Biochemist: The Gll0097 protein from Gloeobacterales offers a largely helical site where hydrophobic patches lie beside acidic side chains. How does a binder cover the greasy surface while accommodating those charges?

The target is: MSDVDRFKQAAGELVAEAAEVLDAYLAIDDRMFSWKNTFGWNDVSPLKPLVQPLIERLLAVSKQIKDLQGAAGELPEEIPEKAPLLGLFKVFANYVESLRFAVQTMGRVLEHIETRRLNGAEFKKTRYESDLLIYKSQIDKYQLYGEQLNTLIRQLR

The starting minibinder, of 79 residues, is: DDDDVDEDDLLFAPPPLSFLMYMAVRELFFLKKNGGDIDDIFKILSRLKILIRRRKRRLNDKSDDDDKFYNLIAKIILN

Here is the predicted structure of the unmutated complex.
Amino acid sequence: MSDVDRFKQAAGELVAEAAEVLDAYLAIDDRMFSWKNTFGWNDVSPLKPLVQPLIERLLAVSKQIKDLQGAAGELPEEIPEKAPLLGLFKVFANYVESLRFAVQTMGRVLEHIETRRLNGAEFKKTRYESDLLIYKSQIDKYQLYGEQLNTLIRQLR
Amino acid sequence: DDDDVDEDDLLFAPPPLSFLMYMAVRELFFLKKNGGDIDDIFKILSRLKILIRRRKRRLNDKSDDDDKFYNLIAKIILN
Repeated sequence: MSDVDRFKQAAGELVAEAAEVLDAYLAIDDRMFSWKNTFGWNDVSPLKPLVQPLIERLLAVSKQIKDLQGAAGELPEEIPEKAPLLGLFKVFANYVESLRFAVQTMGRVLEHIETRRLNGAEFKKTRYESDLLIYKSQIDKYQLYGEQLNTLIRQLR
Repeated sequence: DDDDVDEDDLLFAPPPLSFLMYMAVRELFFLKKNGGDIDDIFKILSRLKILIRRRKRRLNDKSDDDDKFYNLIAKIILN
């Protein structure tokens, strides 16, 4: 197996892990904004402990991408796949970081929603609205890098 | 019908449900404020319903809570 094939295989494994984390994140977000929660009926407390493991998985992926970037940077320049691999790892690192920030901010939004339901006197509406704006901005960012990642993955296939 | 839309185009860029709902509500509010055509409103709601169904298929989720939310939003906006 060539060195390039090993990089592609490692990248594929990390891409699969990131996709699993993304799907788990989307499932939490789906439950957070159901119509029941809009009327204050949905209890988001079971969702809170699901957030930190996703952040930890994304941190682990991010570290492994950086290790692959360093190793790929040592490839001989005459290898035609070197530049595409480095480009992939750069976009992938940016994607994983932006998704991790979105997941972290979703965690803060969940805490606001829980506080509003269980202890309304402690609810800080202005902070909640600010974290919603931050969350939307982070969603925009991971989607942008996700589109770039989709393109680069198709090009390497 | 968009059942043949390639979900790979959204592989790493799928919007979360919260974002889909936020954008749809903003579009519908803009149309209502500016005297929007009822056909444009139904087009936005139909697109939203399609996106929610694609999300359910991606996540293998059999809940119909999102369909109820779509119907509620449509009721609020059209009334």

Structural biologist: Every structure and binding verdict here comes from computation, not measurement. Each candidate is compared with the parent, the best design so far.

Biochemist: What happens with binder leucine 11 to glycine and phenylalanine 12 to arginine?

Structural biologist: That is predicted to weaken binding. In the binder's loop, Leu11 only grazes the target, but Phe12 nestles among target residues including Val15, Tyr95, Leu149 and Ile153. A charge probably suits that pocket poorly, though no reliable structure shows the new contacts.

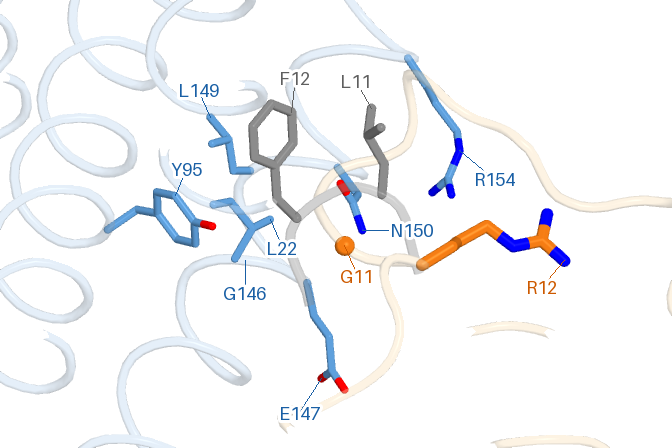
Phenylalanine 12 to arginine and leucine 11 to glycine, overlaid on the parent's pose near target Tyr95 and Leu149, with old side chains gray, new ones orange and target residues blue. In every panel, a dashed line is a polar contact in that particular model; the description keeps to bonds found in a majority of the models.

Biochemist: Leucine 17 to arginine, with leucine 59 to aspartate?

Structural biologist: Less likely to bind, by the model. Leu17, in the binder's first helix, rests against target Asp30; Leu59, in its second, meets target Asp23 and Leu26. The new geometry is uncertain, but aspartate could repel Asp23.

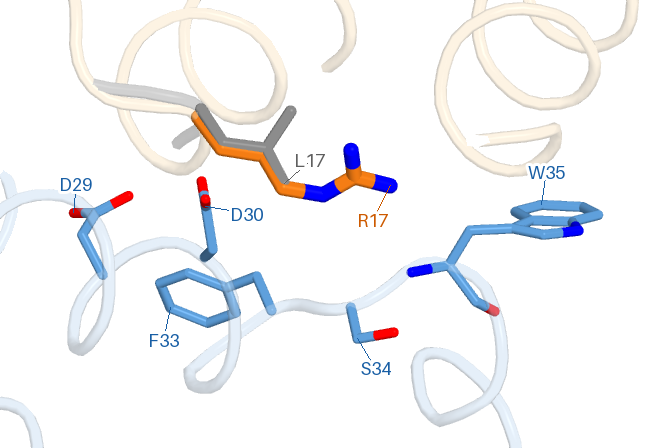
Leucine 17 to arginine, near target Asp29 and Asp30.

Biochemist: Arginine 58 to histidine and phenylalanine 69 to tryptophan?

Structural biologist: Predicted binding weakens. Binder Arg58 forms a salt bridge with target Asp23, and third-helix Phe69 lies against target Trp35 and Thr38. Mostly neutral histidine may forfeit the bridge, though the candidate cannot be placed confidently.

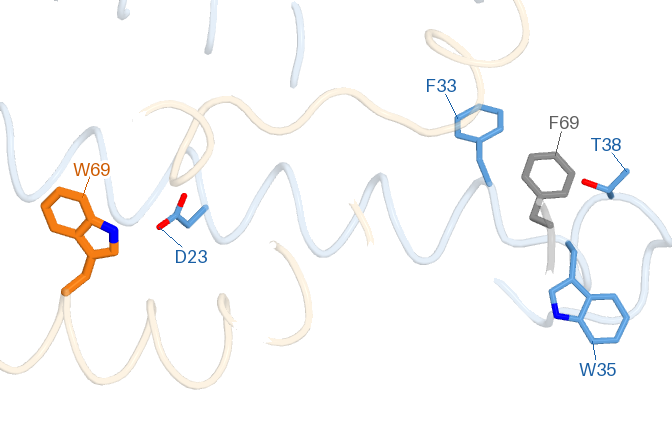
Phenylalanine 69 to tryptophan, overlaid on the parent's pose near target Trp35 and Thr38.

Biochemist: How about phenylalanine 19 to tryptophan and arginine 58 to phenylalanine?

Structural biologist: The model expects weaker binding. The new contacts are unresolved, but phenylalanine cannot keep the salt bridge to target Asp23, and tryptophan might crowd target Ile139, which binder Phe19 touches.

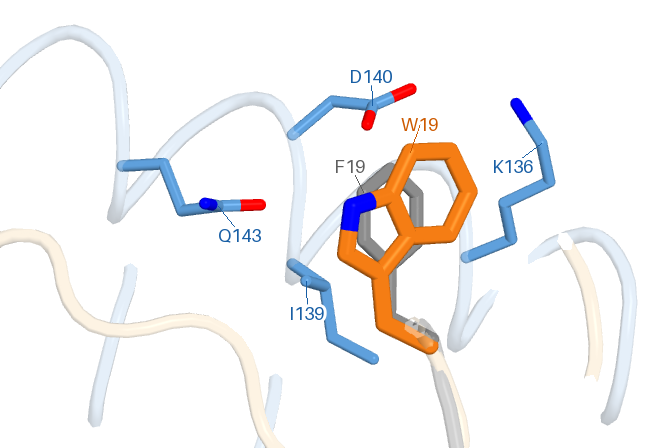
Phenylalanine 19 to tryptophan, near target Lys136 and Ile139.

Biochemist: Tyrosine 22 to glutamate, with leucine 59 to lysine?

Structural biologist: This candidate is predicted to bind less well. Binder Tyr22 leans on target Lys136, and binder Leu59 on target Asp23 and Leu26. The new charges look complementary, yet no dependable arrangement emerges; lost packing may outweigh any attraction.

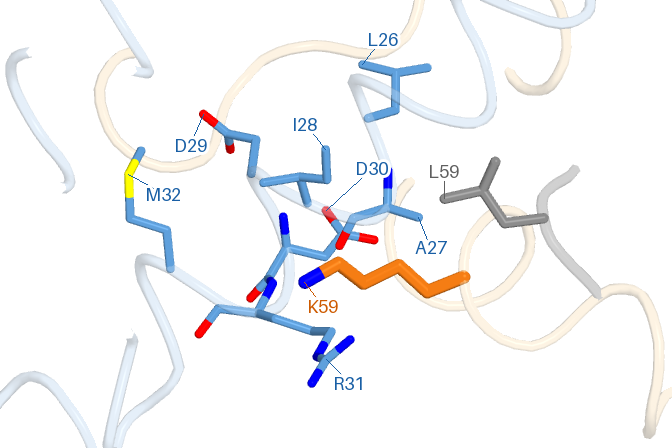
Leucine 59 to lysine, overlaid on the parent's pose near target Leu26 and Asp30.

Biochemist: Alanine 13 to serine and leucine 59 to histidine?

Structural biologist: Binding becomes less likely, by the model. The binder's Ala13 fits against target Gln143, Gly146 and Glu147. Both changes add polarity where nonpolar side chains pack, a possible cost, though their placement is unclear.

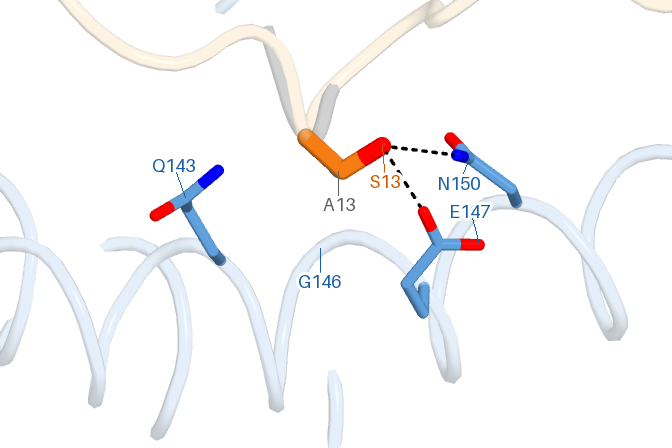
Alanine 13 to serine, near target Gly146 and Glu147.

Biochemist: Alanine 13 to leucine, plus proline 14 to methionine?

Structural biologist: Together they are predicted to weaken binding. Binder Pro14 touches target Leu22 and Leu26. Methionine could loosen the loop, or leucine could overfill alanine's space; there is no trustworthy structure to decide.

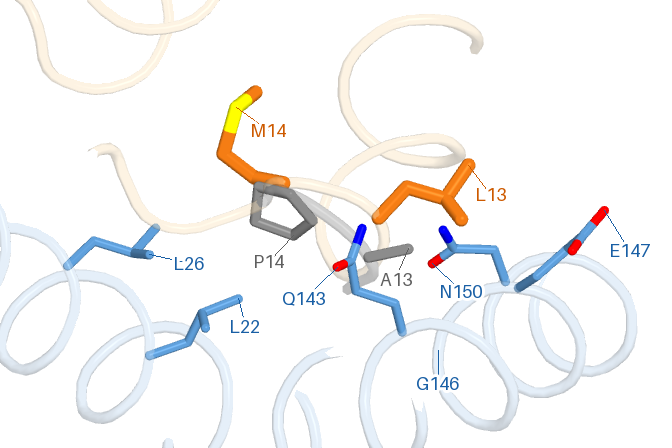
Alanine 13 to leucine and proline 14 to methionine, near target Leu26 and Gly146.

Biochemist: And alanine 13 to leucine with leucine 72 to glutamine?

Structural biologist: Modelled binding falls again. Binder Leu72, in the third helix, contacts target Phe39. Glutamine may cover that ring poorly, but the pose is doubtful and either change could be responsible.

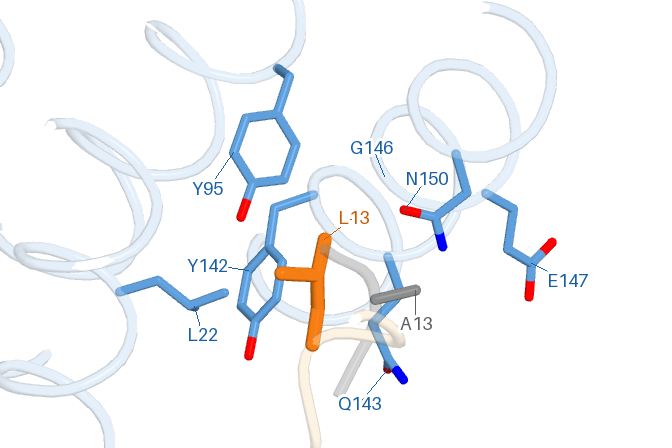
Alanine 13 to leucine, overlaid on the parent's pose near target Gln143 and Gly146.

Biochemist: Phenylalanine 12 to tyrosine and phenylalanine 69 to glutamine?

Structural biologist: The prediction is weaker binding. The new contacts cannot be read, but tyrosine would bring a hydroxyl into the pocket by target Val15, while glutamine removes the ring beside target Trp35.

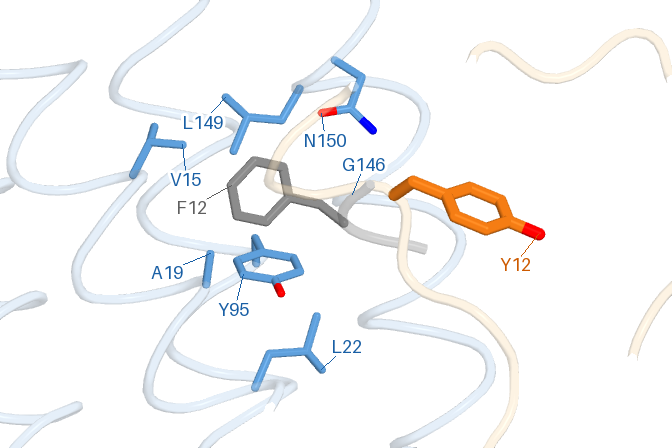
Phenylalanine 12 to tyrosine, near target Val15 and Tyr95.

Biochemist: What of aspartate 9 to tryptophan and lysine 68 to tyrosine?

Structural biologist: Predicted binding is about the same, so the parent stays. Binder Asp9 has a salt bridge to target Arg154 and a backbone hydrogen bond to target Asn150; tryptophan merely brushes Asn150. Binder position 68 shifts from target Trp35 to Ser34. The bridge seems dispensable, unless the changes offset each other.

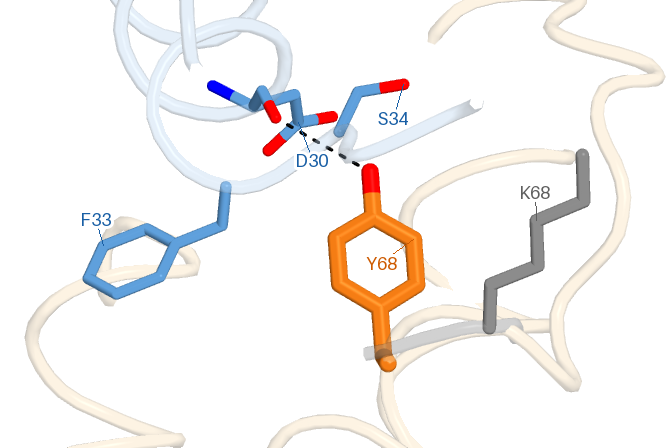
Lysine 68 to tyrosine near target Phe33 and Ser34, with the parent overlaid on the new pose.

Biochemist: Phenylalanine 12 to valine, with phenylalanine 19 to histidine?

Structural biologist: By the model, that is less likely to bind. Valine may underfill the pocket, and histidine offers target Ile139 a more polar partner, though neither is reliably positioned.

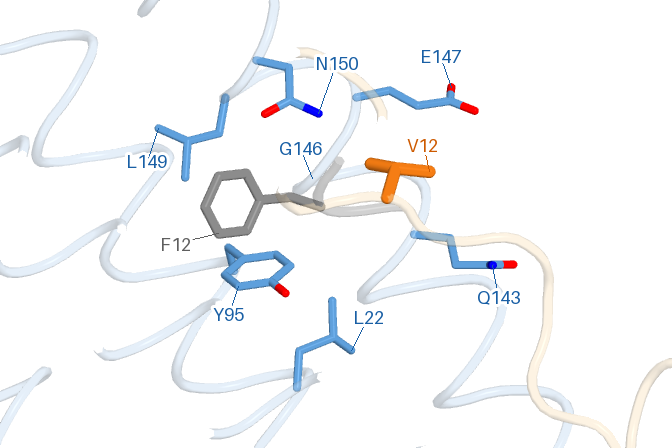
Phenylalanine 12 to valine, near target Tyr95 and Leu149.

Biochemist: Serine 18 to aspartate and phenylalanine 19 to lysine?

Structural biologist: These are expected to weaken binding. Binder Ser18 hydrogen-bonds to target Asp29, so aspartate could set acid against acid, while lysine may pack less well on target Ile139. The structure is too uncertain to confirm either.

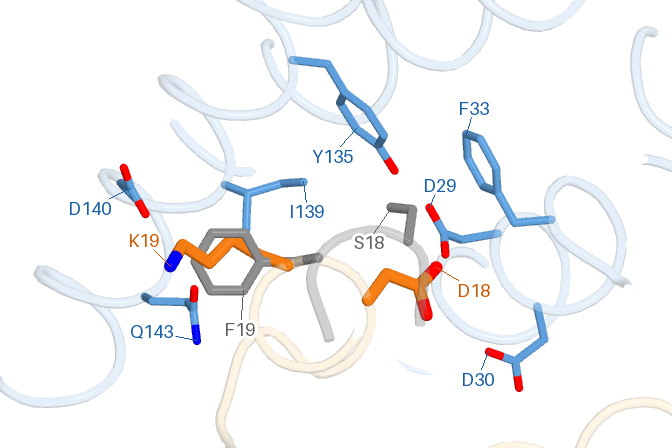
Serine 18 to aspartate and phenylalanine 19 to lysine, overlaid on the parent's pose near target Asp29 and Ile139.

Biochemist: Alanine 13 to leucine alongside leucine 59 to glutamine?

Structural biologist: Computed binding declines, with no settled pose. Crowding at target Gly146 or poorer packing on target Leu26 would fit the other candidates changed at these positions, but neither effect is isolated.

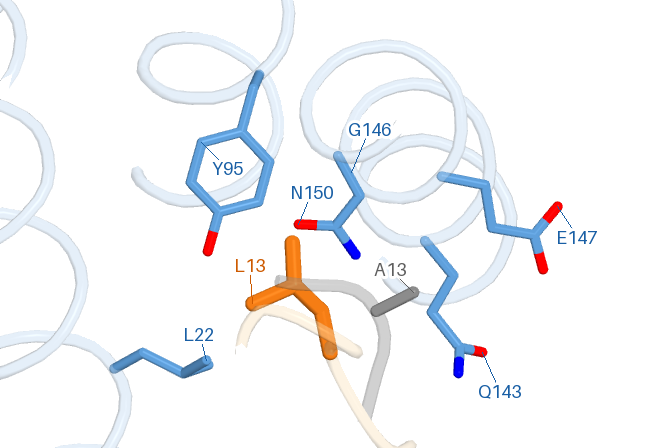
Alanine 13 to leucine, near target Gly146 and Glu147.

Biochemist: Aspartate 9 to glutamate and phenylalanine 69 to leucine?

Structural biologist: The predicted binding is essentially unchanged, and the starting design remains the parent. Binder Glu9 finds no lasting partner, again suggesting the bridge to target Arg154 is optional. Binder Leu69 meets target Phe33 instead of Trp35 and Thr38, perhaps an even trade. Elsewhere, binder Arg58 gains packing on target Leu26, while binder Arg26 approaches the like charge of target Lys136.

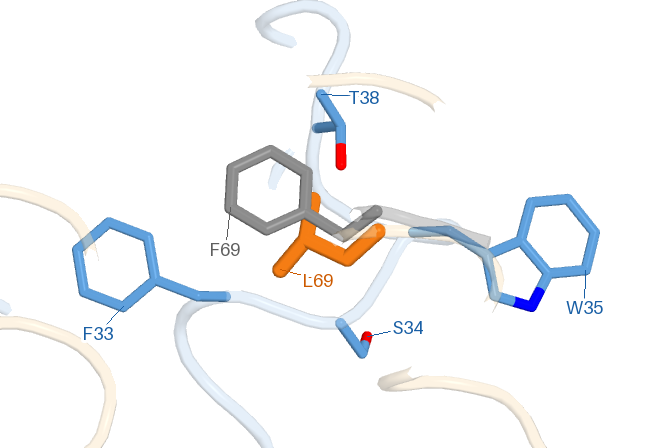
Phenylalanine 69 to leucine, near target Phe33 and Trp35.

Biochemist: Leucine 11 to phenylalanine, with proline 16 to serine?

Structural biologist: That is predicted to strengthen binding greatly, and this candidate becomes the parent. Where leucine only skimmed the surface, binder Phe11 settles against target Ala19. Binder Ser16 keeps proline's contact with target Ile139 and hydrogen-bonds to target Asp29, which proline, lacking a donor, could only touch. Either change may contribute. Neighbors adjust too: binder Pro14 gains packing on target Tyr142, while binder Phe19 leaves Ile139.

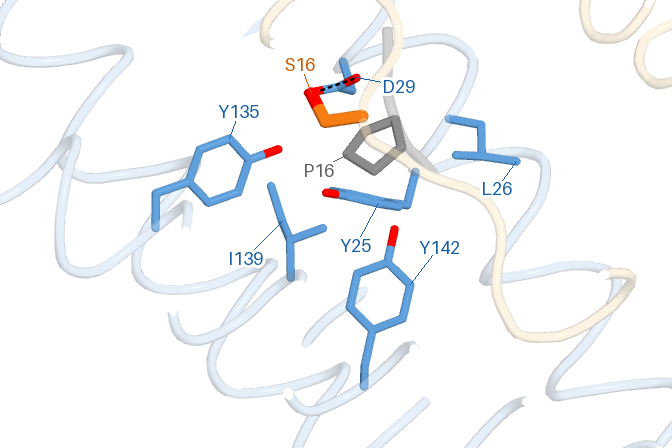
Proline 16 to serine, near target Asp29 and Ile139.

Biochemist: On that parent, leucine 10 to lysine and proline 14 to arginine?

Structural biologist: Far more likely to bind, by the model, so both are kept. Binder Lys10 makes a backbone hydrogen bond to target Asn150, which leucine scarcely reached. Binder Arg14 gives up proline's packing on target Leu22 and Tyr142, but retains the Leu26 contact and the backbone bond to Tyr142, and adds a salt bridge to target Asp23. That pairing plausibly helps, though the changes come together. Binder Ser18 meanwhile loses its hydrogen bonds to target Asp29.

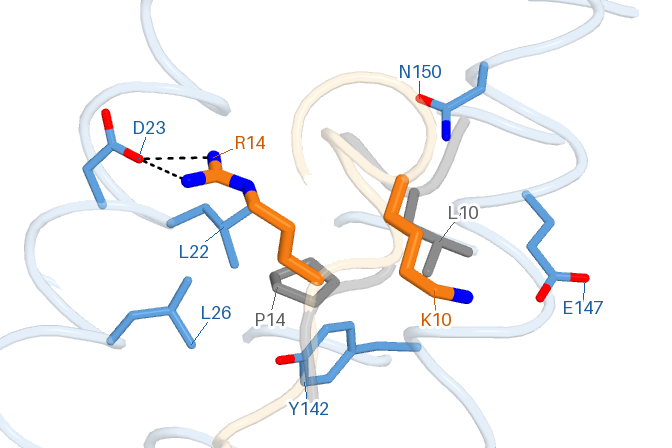
Proline 14 to arginine and leucine 10 to lysine, near target Asp23 and Asn150.

Biochemist: Which design is best overall?

Structural biologist: That one, carrying Lys10, Phe11, Arg14 and Ser16. Its interface is confidently modelled, and its predicted binding far exceeds the starting design's.

Its sequence is: DDDDVDEDDKFFARPSLSFLMYMAVRELFFLKKNGGDIDDIFKILSRLKILIRRRKRRLNDKSDDDDKFYNLIAKIILN

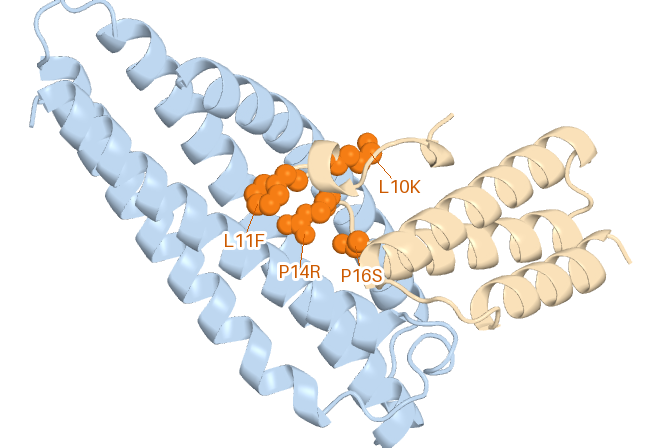
The final complex, with the target pale blue, the binder pale orange and side chains differing from the start as orange spheres.

Biochemist: So what does this target want from a binder?

Structural biologist: The predictions favor a loop with Phe12 in the hydrophobic pocket, Phe11 on target Ala19 and a small Ala13 against target Gly146. They also favor partners for the target's acids: a cation at binder position 14 for Asp23, and a hydrogen-bond donor at 16 for Asp29. In the final helices, binder Phe19, Tyr22 and Phe69 cover a patch including target Phe33, Trp35, Phe39 and Leu132, though leucine appears tolerable at 69.

Since all changes come in pairs, single-position advice is inference. The predictions discourage replacing binder Phe12, enlarging Ala13, putting polar residues at 19 or 59, removing Arg58's charge, or bringing acids up against the target's aspartates.